# Designing a nanobody against a winged helix-turn-helix regulator

The target was a winged helix-turn-helix transcriptional regulator from Candidatus Thermoplasmatota, possibly a single domain of the full protein.

Target sequence: MRISARSKVGRILKAIQDNYPISVSELSKLLGMGERELKSILNELEKRGIIGLDVLPDKAYPRILVPLSFYEASEEQRRFVKRRKRKKVRELPGYL

The binder was a 122-residue nanobody, numbered sequentially here rather than by an antibody scheme.

Starting sequence: QVQLQESGGGLVQPGGSLTLSCAASGYTDRIEFMGWFRQAPGKENEGVAAIFYKNDYKTYADSVKGRFTISRDNAKDTVYLRMNSLKPEDTAIYYCASRVRISPRGVSEMYWGQGTQVTVSS

Structure prediction before any mutation:
């Protein structure tokens, strides 16, 4: 799945990927997003098979179910930026 | 495919202790978490305790905090639930469960054991 890292859904998915295991309530705080709005989006993503929700003893924990590919600009901005790839992209430390 | 084998259930007096074991076998390299769920007669299944393999983060139901301890033995792919100060309301069938990644593409499945009965007589 290709998605803009700047979109609301892109920010949610990247936060899950980068911080797993993370609860829905912790994700709400990290993103500065209301829990009701976040839960609505997560439910839609679950219906699409993009995430799963594990209800564990204390909290619910979203997990990524599909490969993700993030791009930095909105769809409308991609044509202005695609010729200038960032050469300083490196492997992130400490996570494989 | 992963198989889960539970043991350690039984009958105990209130205030007593039991330790449940869950041994995992098969494709255990991709376990994301293991945990214990329980179901009492006429009630829905509820989570009791779980441990995430990535960082050993442990979570407990409020009703068991301070009385139950989850732990694992990395050498044996075994998870334990030590239950102290048992109460009649802890009476249930206890199921081991595991979330296991089965594909490099992020597909995972939940595997369940057969269940073990814990009975706390009042």
């Amino acid at each position: 799945m290709r998605i803009s890292a700047r979109s609301k859904v892109g920010r949610i998915l990247k936060a899950i990927q980068d911080n797993y295991p993370i609860s829905v309530s912790e994700l709400s705080k990290l993103l500065g997003m209301g829990e009701r709005e976040l839960k609505s989006i997560l439910n839609e993503l679950e219906k699409r098979g993009i995430i799963g929700l594990d209800v564990l003893p204390d909290k619910a924990y979203p997990r990524i179910l599909v490969p993700l590919s993030f791009y930095e600009a909105s769809e409308e901005q991609r044509r202005f930026v695609k010729r200038r790839k960032r050469k300083k992209v490196r492997e992130l430390p400490g996570y494989l | 495919q992963v198989q889960l084998q539970e043991s350690g259930g039984g009958l105990v007096q209130p205030g007593g202790s039991l330790t449940l074991s869950c041994a995992a076998s098969g494709y255990t390299d991709r376990i994301e978490f293991m945990g214990w769920f329980r179901q009492a007669p006429g009630k829905e299944n509820e989570g009791v305790a779980a441990i995430f393999y990535k960082n050993d983060y442990k979570t407990y139901a409020d009703s068991v905090k301070g009385r139950f301890t989850i732990s694992r033995d990395n050498a044996k792919d075994t998870v334990y639930l030590r239950m102290n100060s048992l109460k009649p309301e802890d009476t249930a069938i206890y199921y081991c469960a595991s979330r296991v990644r089965i594909s490099p593409r992020g597909v995972s499945e939940m595997y369940w054991g057969q269940g073990t009965q814990v009975t706390v007589s009042s």

The site spanned target strand residues D54, L56, Y61 and R63 and loop residues Y20, P21 and D58. All structures and binding effects were computed, not measured, and may be mistaken.

## CDR2 and the surface around target L56

The F52->L + Y57->F changes compromised predicted affinity for the target. In CDR2, binder F52 had rested against target Y20, P21, L56 and Y61, and binder Y57 against Y61. The variant could not be placed reliably, and either change might have been responsible.

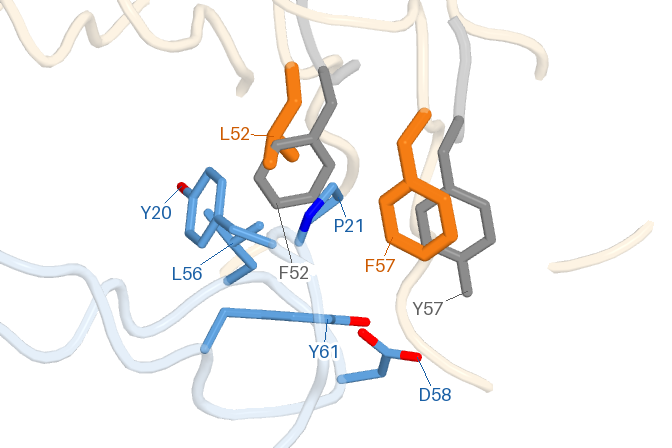
F52->L + Y57->F near target Y20, P21, L56, D58 and Y61, with old side chains gray, new ones orange and target residues blue. Throughout, dashed lines are the polar contacts of just the one model drawn; only those that persist from model to model count as bonds in the text.

Against the target, F52->L alone made for a worse predicted binder. Its position on the target was again uncertain. Leucine is hydrophobic but lacks a flat ring, which this starting interface may have needed for contact with the target's tyrosines and proline.

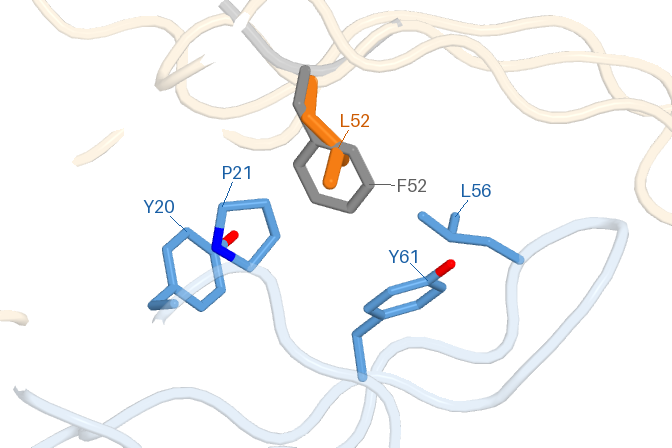
F52->L, laid onto the earlier pose, near target Y20, P21, L56 and Y61.

Following A50->E, the binder was predicted to bind far more weakly. The small CDR2 alanine had touched target L56, and the variant found no dependable orientation. A larger, charged side chain probably suited this close hydrophobic contact poorly.

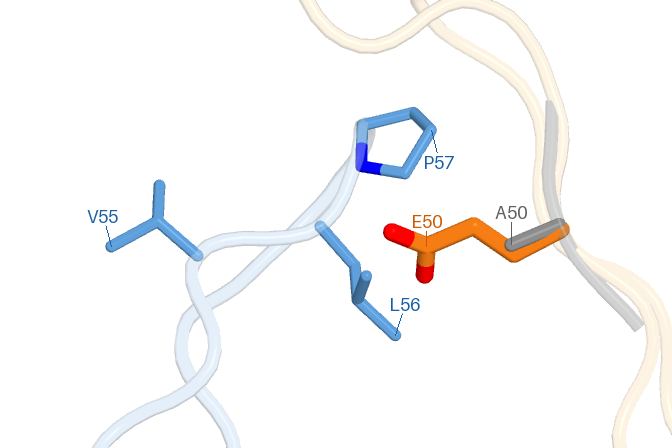
A50->E, laid onto the earlier pose, near target V55, L56 and P57.

With F52->S + M110->D in place, the binder fell far below the best design so far in predicted binding. Serine removed the ring at 52, while aspartate put a negative charge where CDR3 M110 had grazed the acidic target D54. Either could have hurt, and the modelled complex was too uncertain to say more.

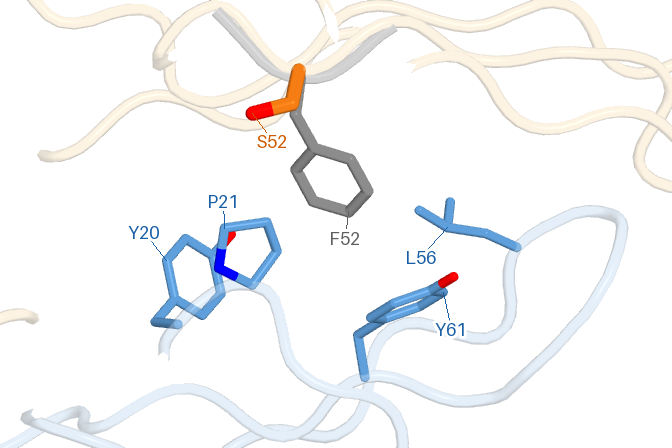
F52->S, laid onto the earlier pose, near target Y20, P21, L56 and Y61.

F52->Y + N55->T impaired predicted binding. Tyrosine kept the ring but added a hydroxyl, and threonine replaced a CDR2 asparagine that had lain against target P21. No trustworthy arrangement emerged, and the two effects could not be separated.

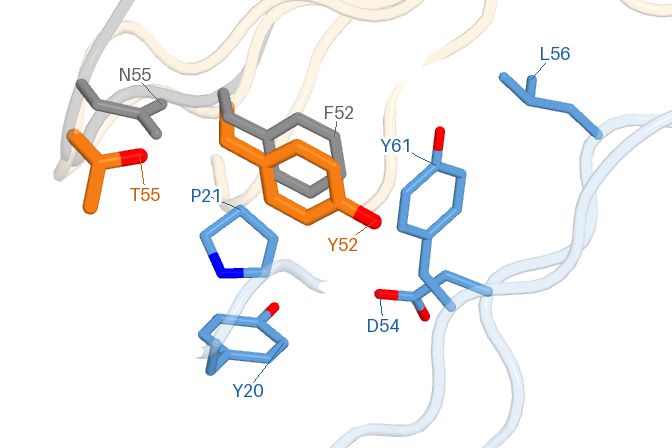
F52->Y + N55->T near target Y20, P21, D54, L56 and Y61.

The E32->R + A50->P variant, set against the best design so far, was a much weaker predicted binder, with no settled placement. CDR1 E32 had brushed target Y20 and R63, so arginine might have repelled R63. Proline might equally have distorted the binder's backbone beside target L56. The starting design remained the best so far.

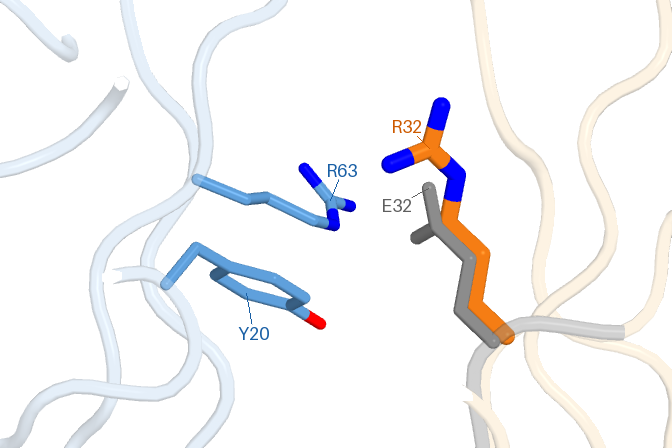
E32->R, laid onto the earlier pose, near target Y20 and R63.

## CDR3, CDR1 and the region around target R63

The R105->G change left predicted affinity about the same. This CDR3 arginine had only skimmed target L65, V66 and P67, and glycine did likewise, suggesting that the side chain contributed little.

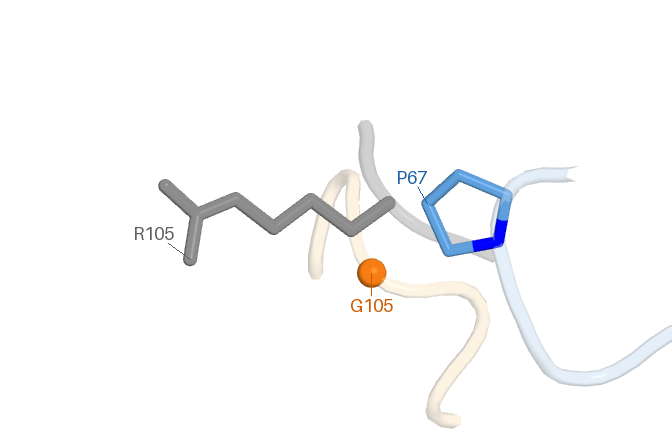
R105->G near target P67.

Against the target, R105->L made for an essentially unchanged binder in the predictions. Leucine kept only a glancing contact with target L65, apparently too peripheral to benefit from hydrophobicity. Neither change at 105 was kept.

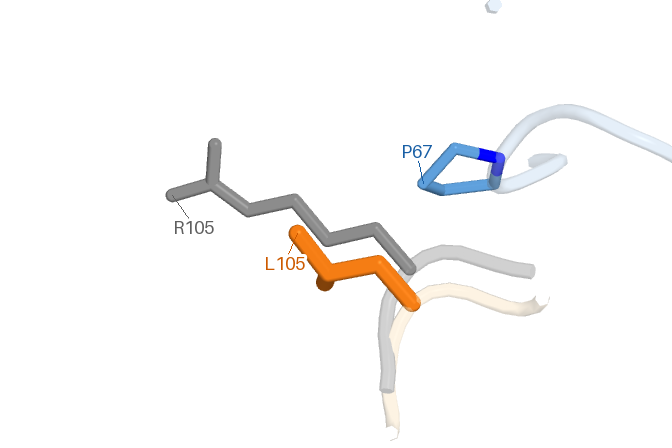
R105->L near target P67.

Following R99->K, the binder was predicted to bind more strongly, and the change was carried forward. Like arginine, the CDR3 lysine formed a salt bridge with target D54 while lying against the similarly charged R63, so these contacts did not explain the gain.

The smaller charged group may have let the binder settle differently. Its framework residues F37 and A61 gained contact with target L56 and P57, respectively, although binder D62 approached the like charge of target D58. Binder N55 loosened from target P21, and side-chain hydrogen bonds from binder T59 to target D58 and binder S108 to target R63 disappeared.

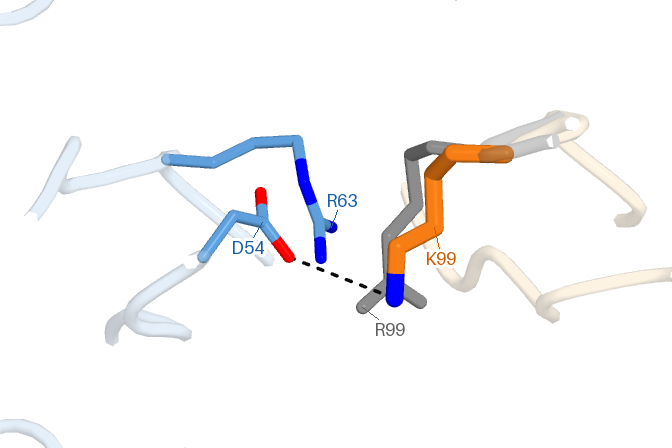
R99->K near target D54 and R63.

With F33->W + S108->D in place, the binder outperformed the best design so far in predicted binding, and both changes were kept. In CDR1, tryptophan preserved phenylalanine's contacts with target D54 and L56 and added a hydrogen bond to D54, which its ring NH makes possible. In CDR3, aspartate turned a marginal contact with target R63 into a salt bridge. Binder E32 meanwhile lost its own salt bridge to R63 but lay against that residue. This design alone could not divide the credit.

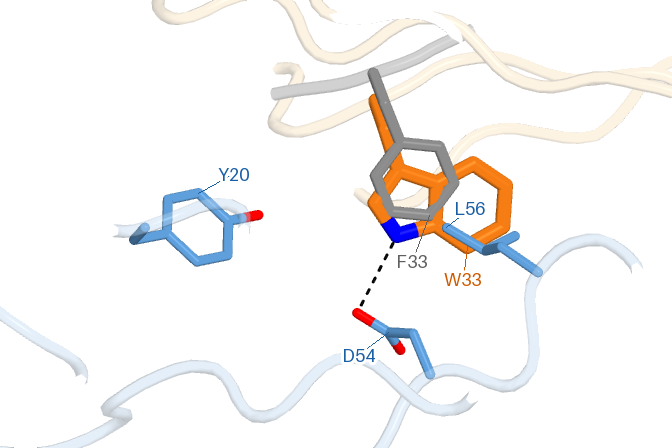
F33->W near target Y20, D54 and L56.

## CDR2 and target P21 and Y61

F52->L, now made alongside binder W33, K99 and D108, made little difference to predicted binding and was not kept. Leucine still met target Y20, P21 and L56, but not Y61, to which binder Y57 gained a hydrogen bond. Binder A50 shifted from target L56 to P57, binder T59 shifted from P57 to D58, and binder F37 left L56. The same change had been harmful earlier, so the added contacts elsewhere may have made the ring less necessary.

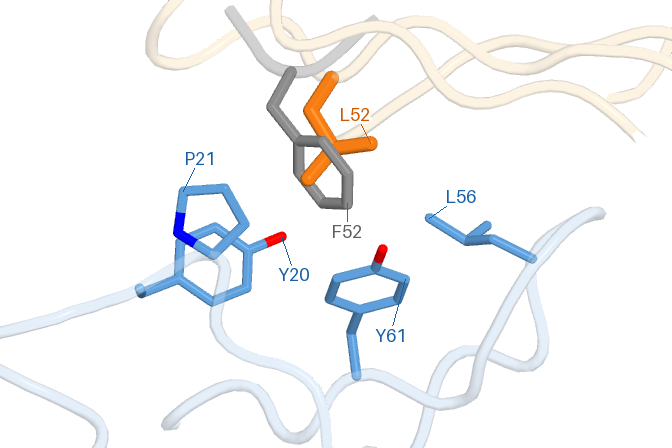
F52->L near target Y20, P21, L56 and Y61.

The N55->S variant, set against the best design so far, was a weaker predicted binder. Both side chains only grazed target P21, leaving no local explanation. Binder T59 lost its hydrogen bond and packing with target Y61, and binder F37 lost target L56. These shifts perhaps outweighed a new contact between binder R101 and target L65.

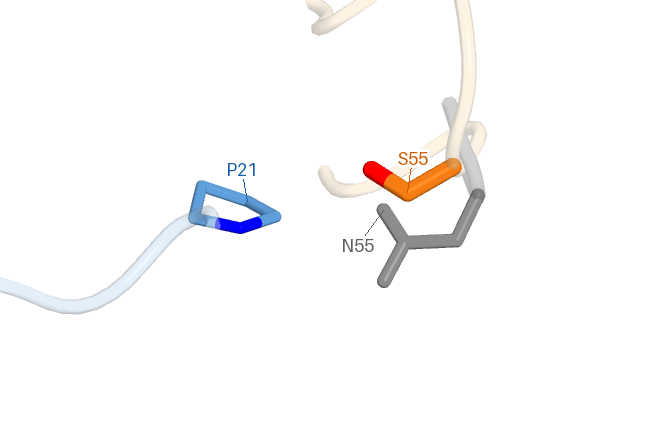
N55->S near target P21.

The A50->H + F52->T changes severely compromised predicted affinity. Histidine added bulk where alanine had met target L56, while threonine removed the ring that had spanned target Y20, P21, L56 and Y61. The variant could not be positioned with confidence, and crowding or lost hydrophobic contact could each have contributed.

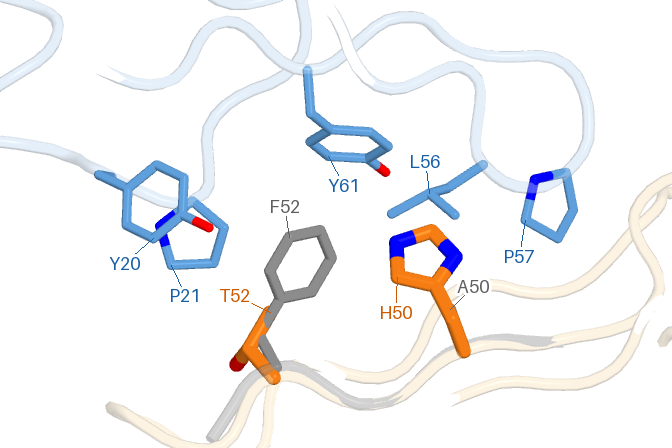
A50->H + F52->T, laid onto the earlier pose, near target Y20, P21, L56, P57 and Y61.

## Target R63 and Y20

Against the target, D108->N made for a worse predicted binder. The salt bridge with target R63 gave way to faint contacts with R63 and L65, and binder F37 lost target L56. Because asparagine is nearly the same size as aspartate but neutral, the result suggested that the charge at 108 mattered.

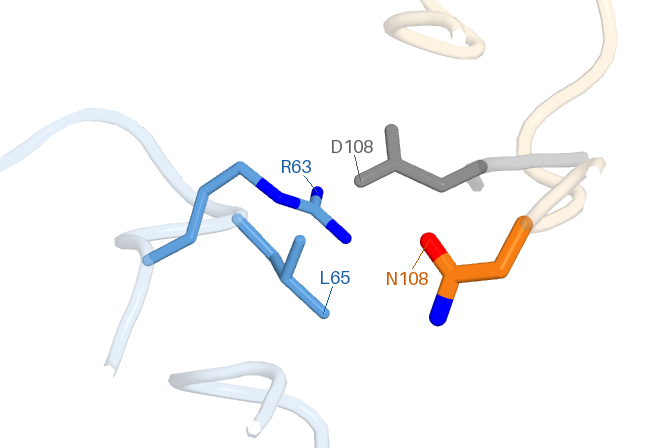
D108->N near target R63 and L65.

Following E32->I, the binder was predicted to bind more strongly, and this became the best design so far. Glutamate had lain against target R63 without a salt bridge. Isoleucine kept that contact and also engaged target Y20, while binder D108 settled against R63. With D108 supplying the negative charge, position 32 was probably better used for hydrophobic contact with the tyrosine ring and the arginine's carbon chain.

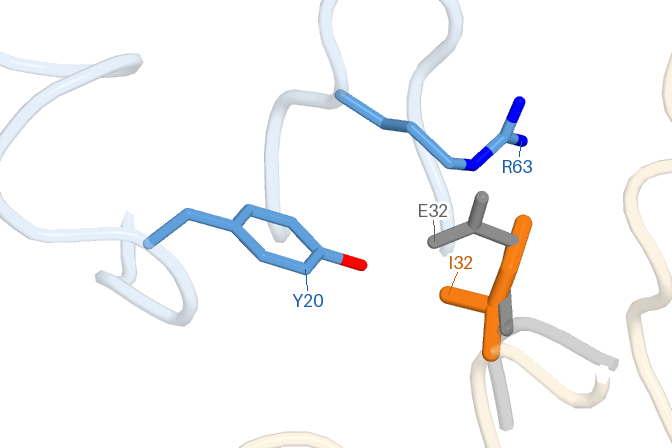
E32->I near target Y20 and R63.

## The outer parts of CDR1 and CDR2

With D29->G + Y57->H in place, the binder roughly matched the best design so far in predicted binding, and neither change was kept. Position 29 in CDR1 had no lasting target contact before or after. Histidine preserved tyrosine's contacts with target P21 and Y61 and added a hydrogen bond to Y61, while binder N55 closed onto P21. These additions brought no clear net benefit.

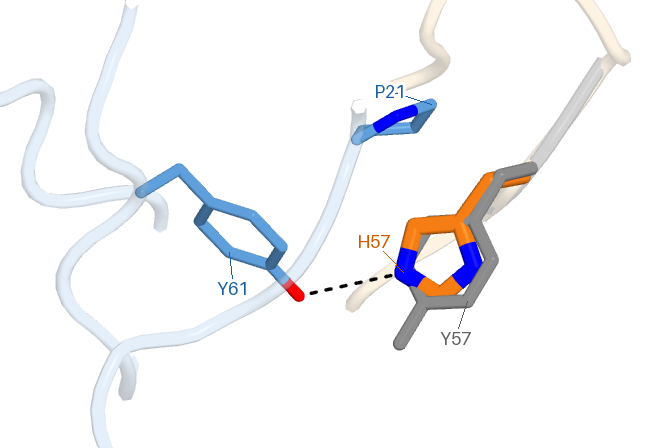
Y57->H near target P21 and Y61.

## The whole interface

The best design overall carried E32->I + F33->W + R99->K + S108->D. Its predicted binding was far better than that of the starting design, and its interface was modelled with confidence.

Final sequence: QVQLQESGGGLVQPGGSLTLSCAASGYTDRIIWMGWFRQAPGKENEGVAAIFYKNDYKTYADSVKGRFTISRDNAKDTVYLRMNSLKPEDTAIYYCASKVRISPRGVDEMYWGQGTQVTVSS

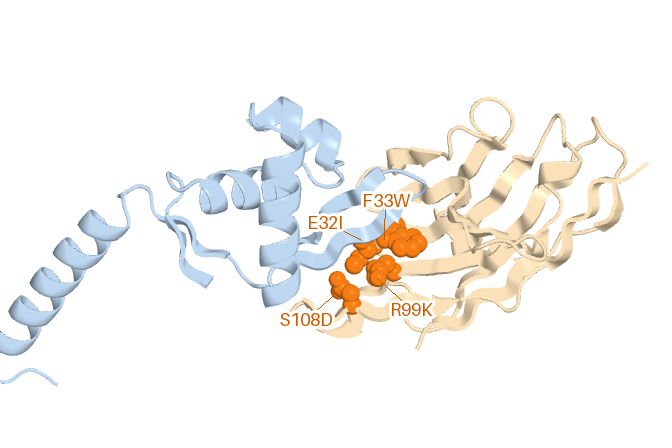
The final complex, with the target pale blue, the binder pale orange and side chains that differ from the start as orange spheres.

## What the target wanted

The predictions favored hydrophobic cover for target L56, supplied by binder W33, F37, A50 and F52. Alanine suited position 50, since every design with a larger residue there fared much worse, although only glutamate was tested alone. Phenylalanine was the dependable choice at 52, with leucine tolerated only in the improved interface. Binder Y57 and T59 held target Y61, and binder K54 hydrogen-bonded to the backbone of target Y20.

Around the target's charged pair, the predictions favored lysine at binder 99 for D54, aspartate at 108 for R63, and hydrophobic isoleucine at 32 against Y20 and R63. Tryptophan at 33 offered D54 a hydrogen bond, though its benefit was never isolated. Position 105 was permissive. The changes to avoid, by these predictions, were bulk or charge at 50, neutralizing 108, serine at 55 and probably small polar residues at 52.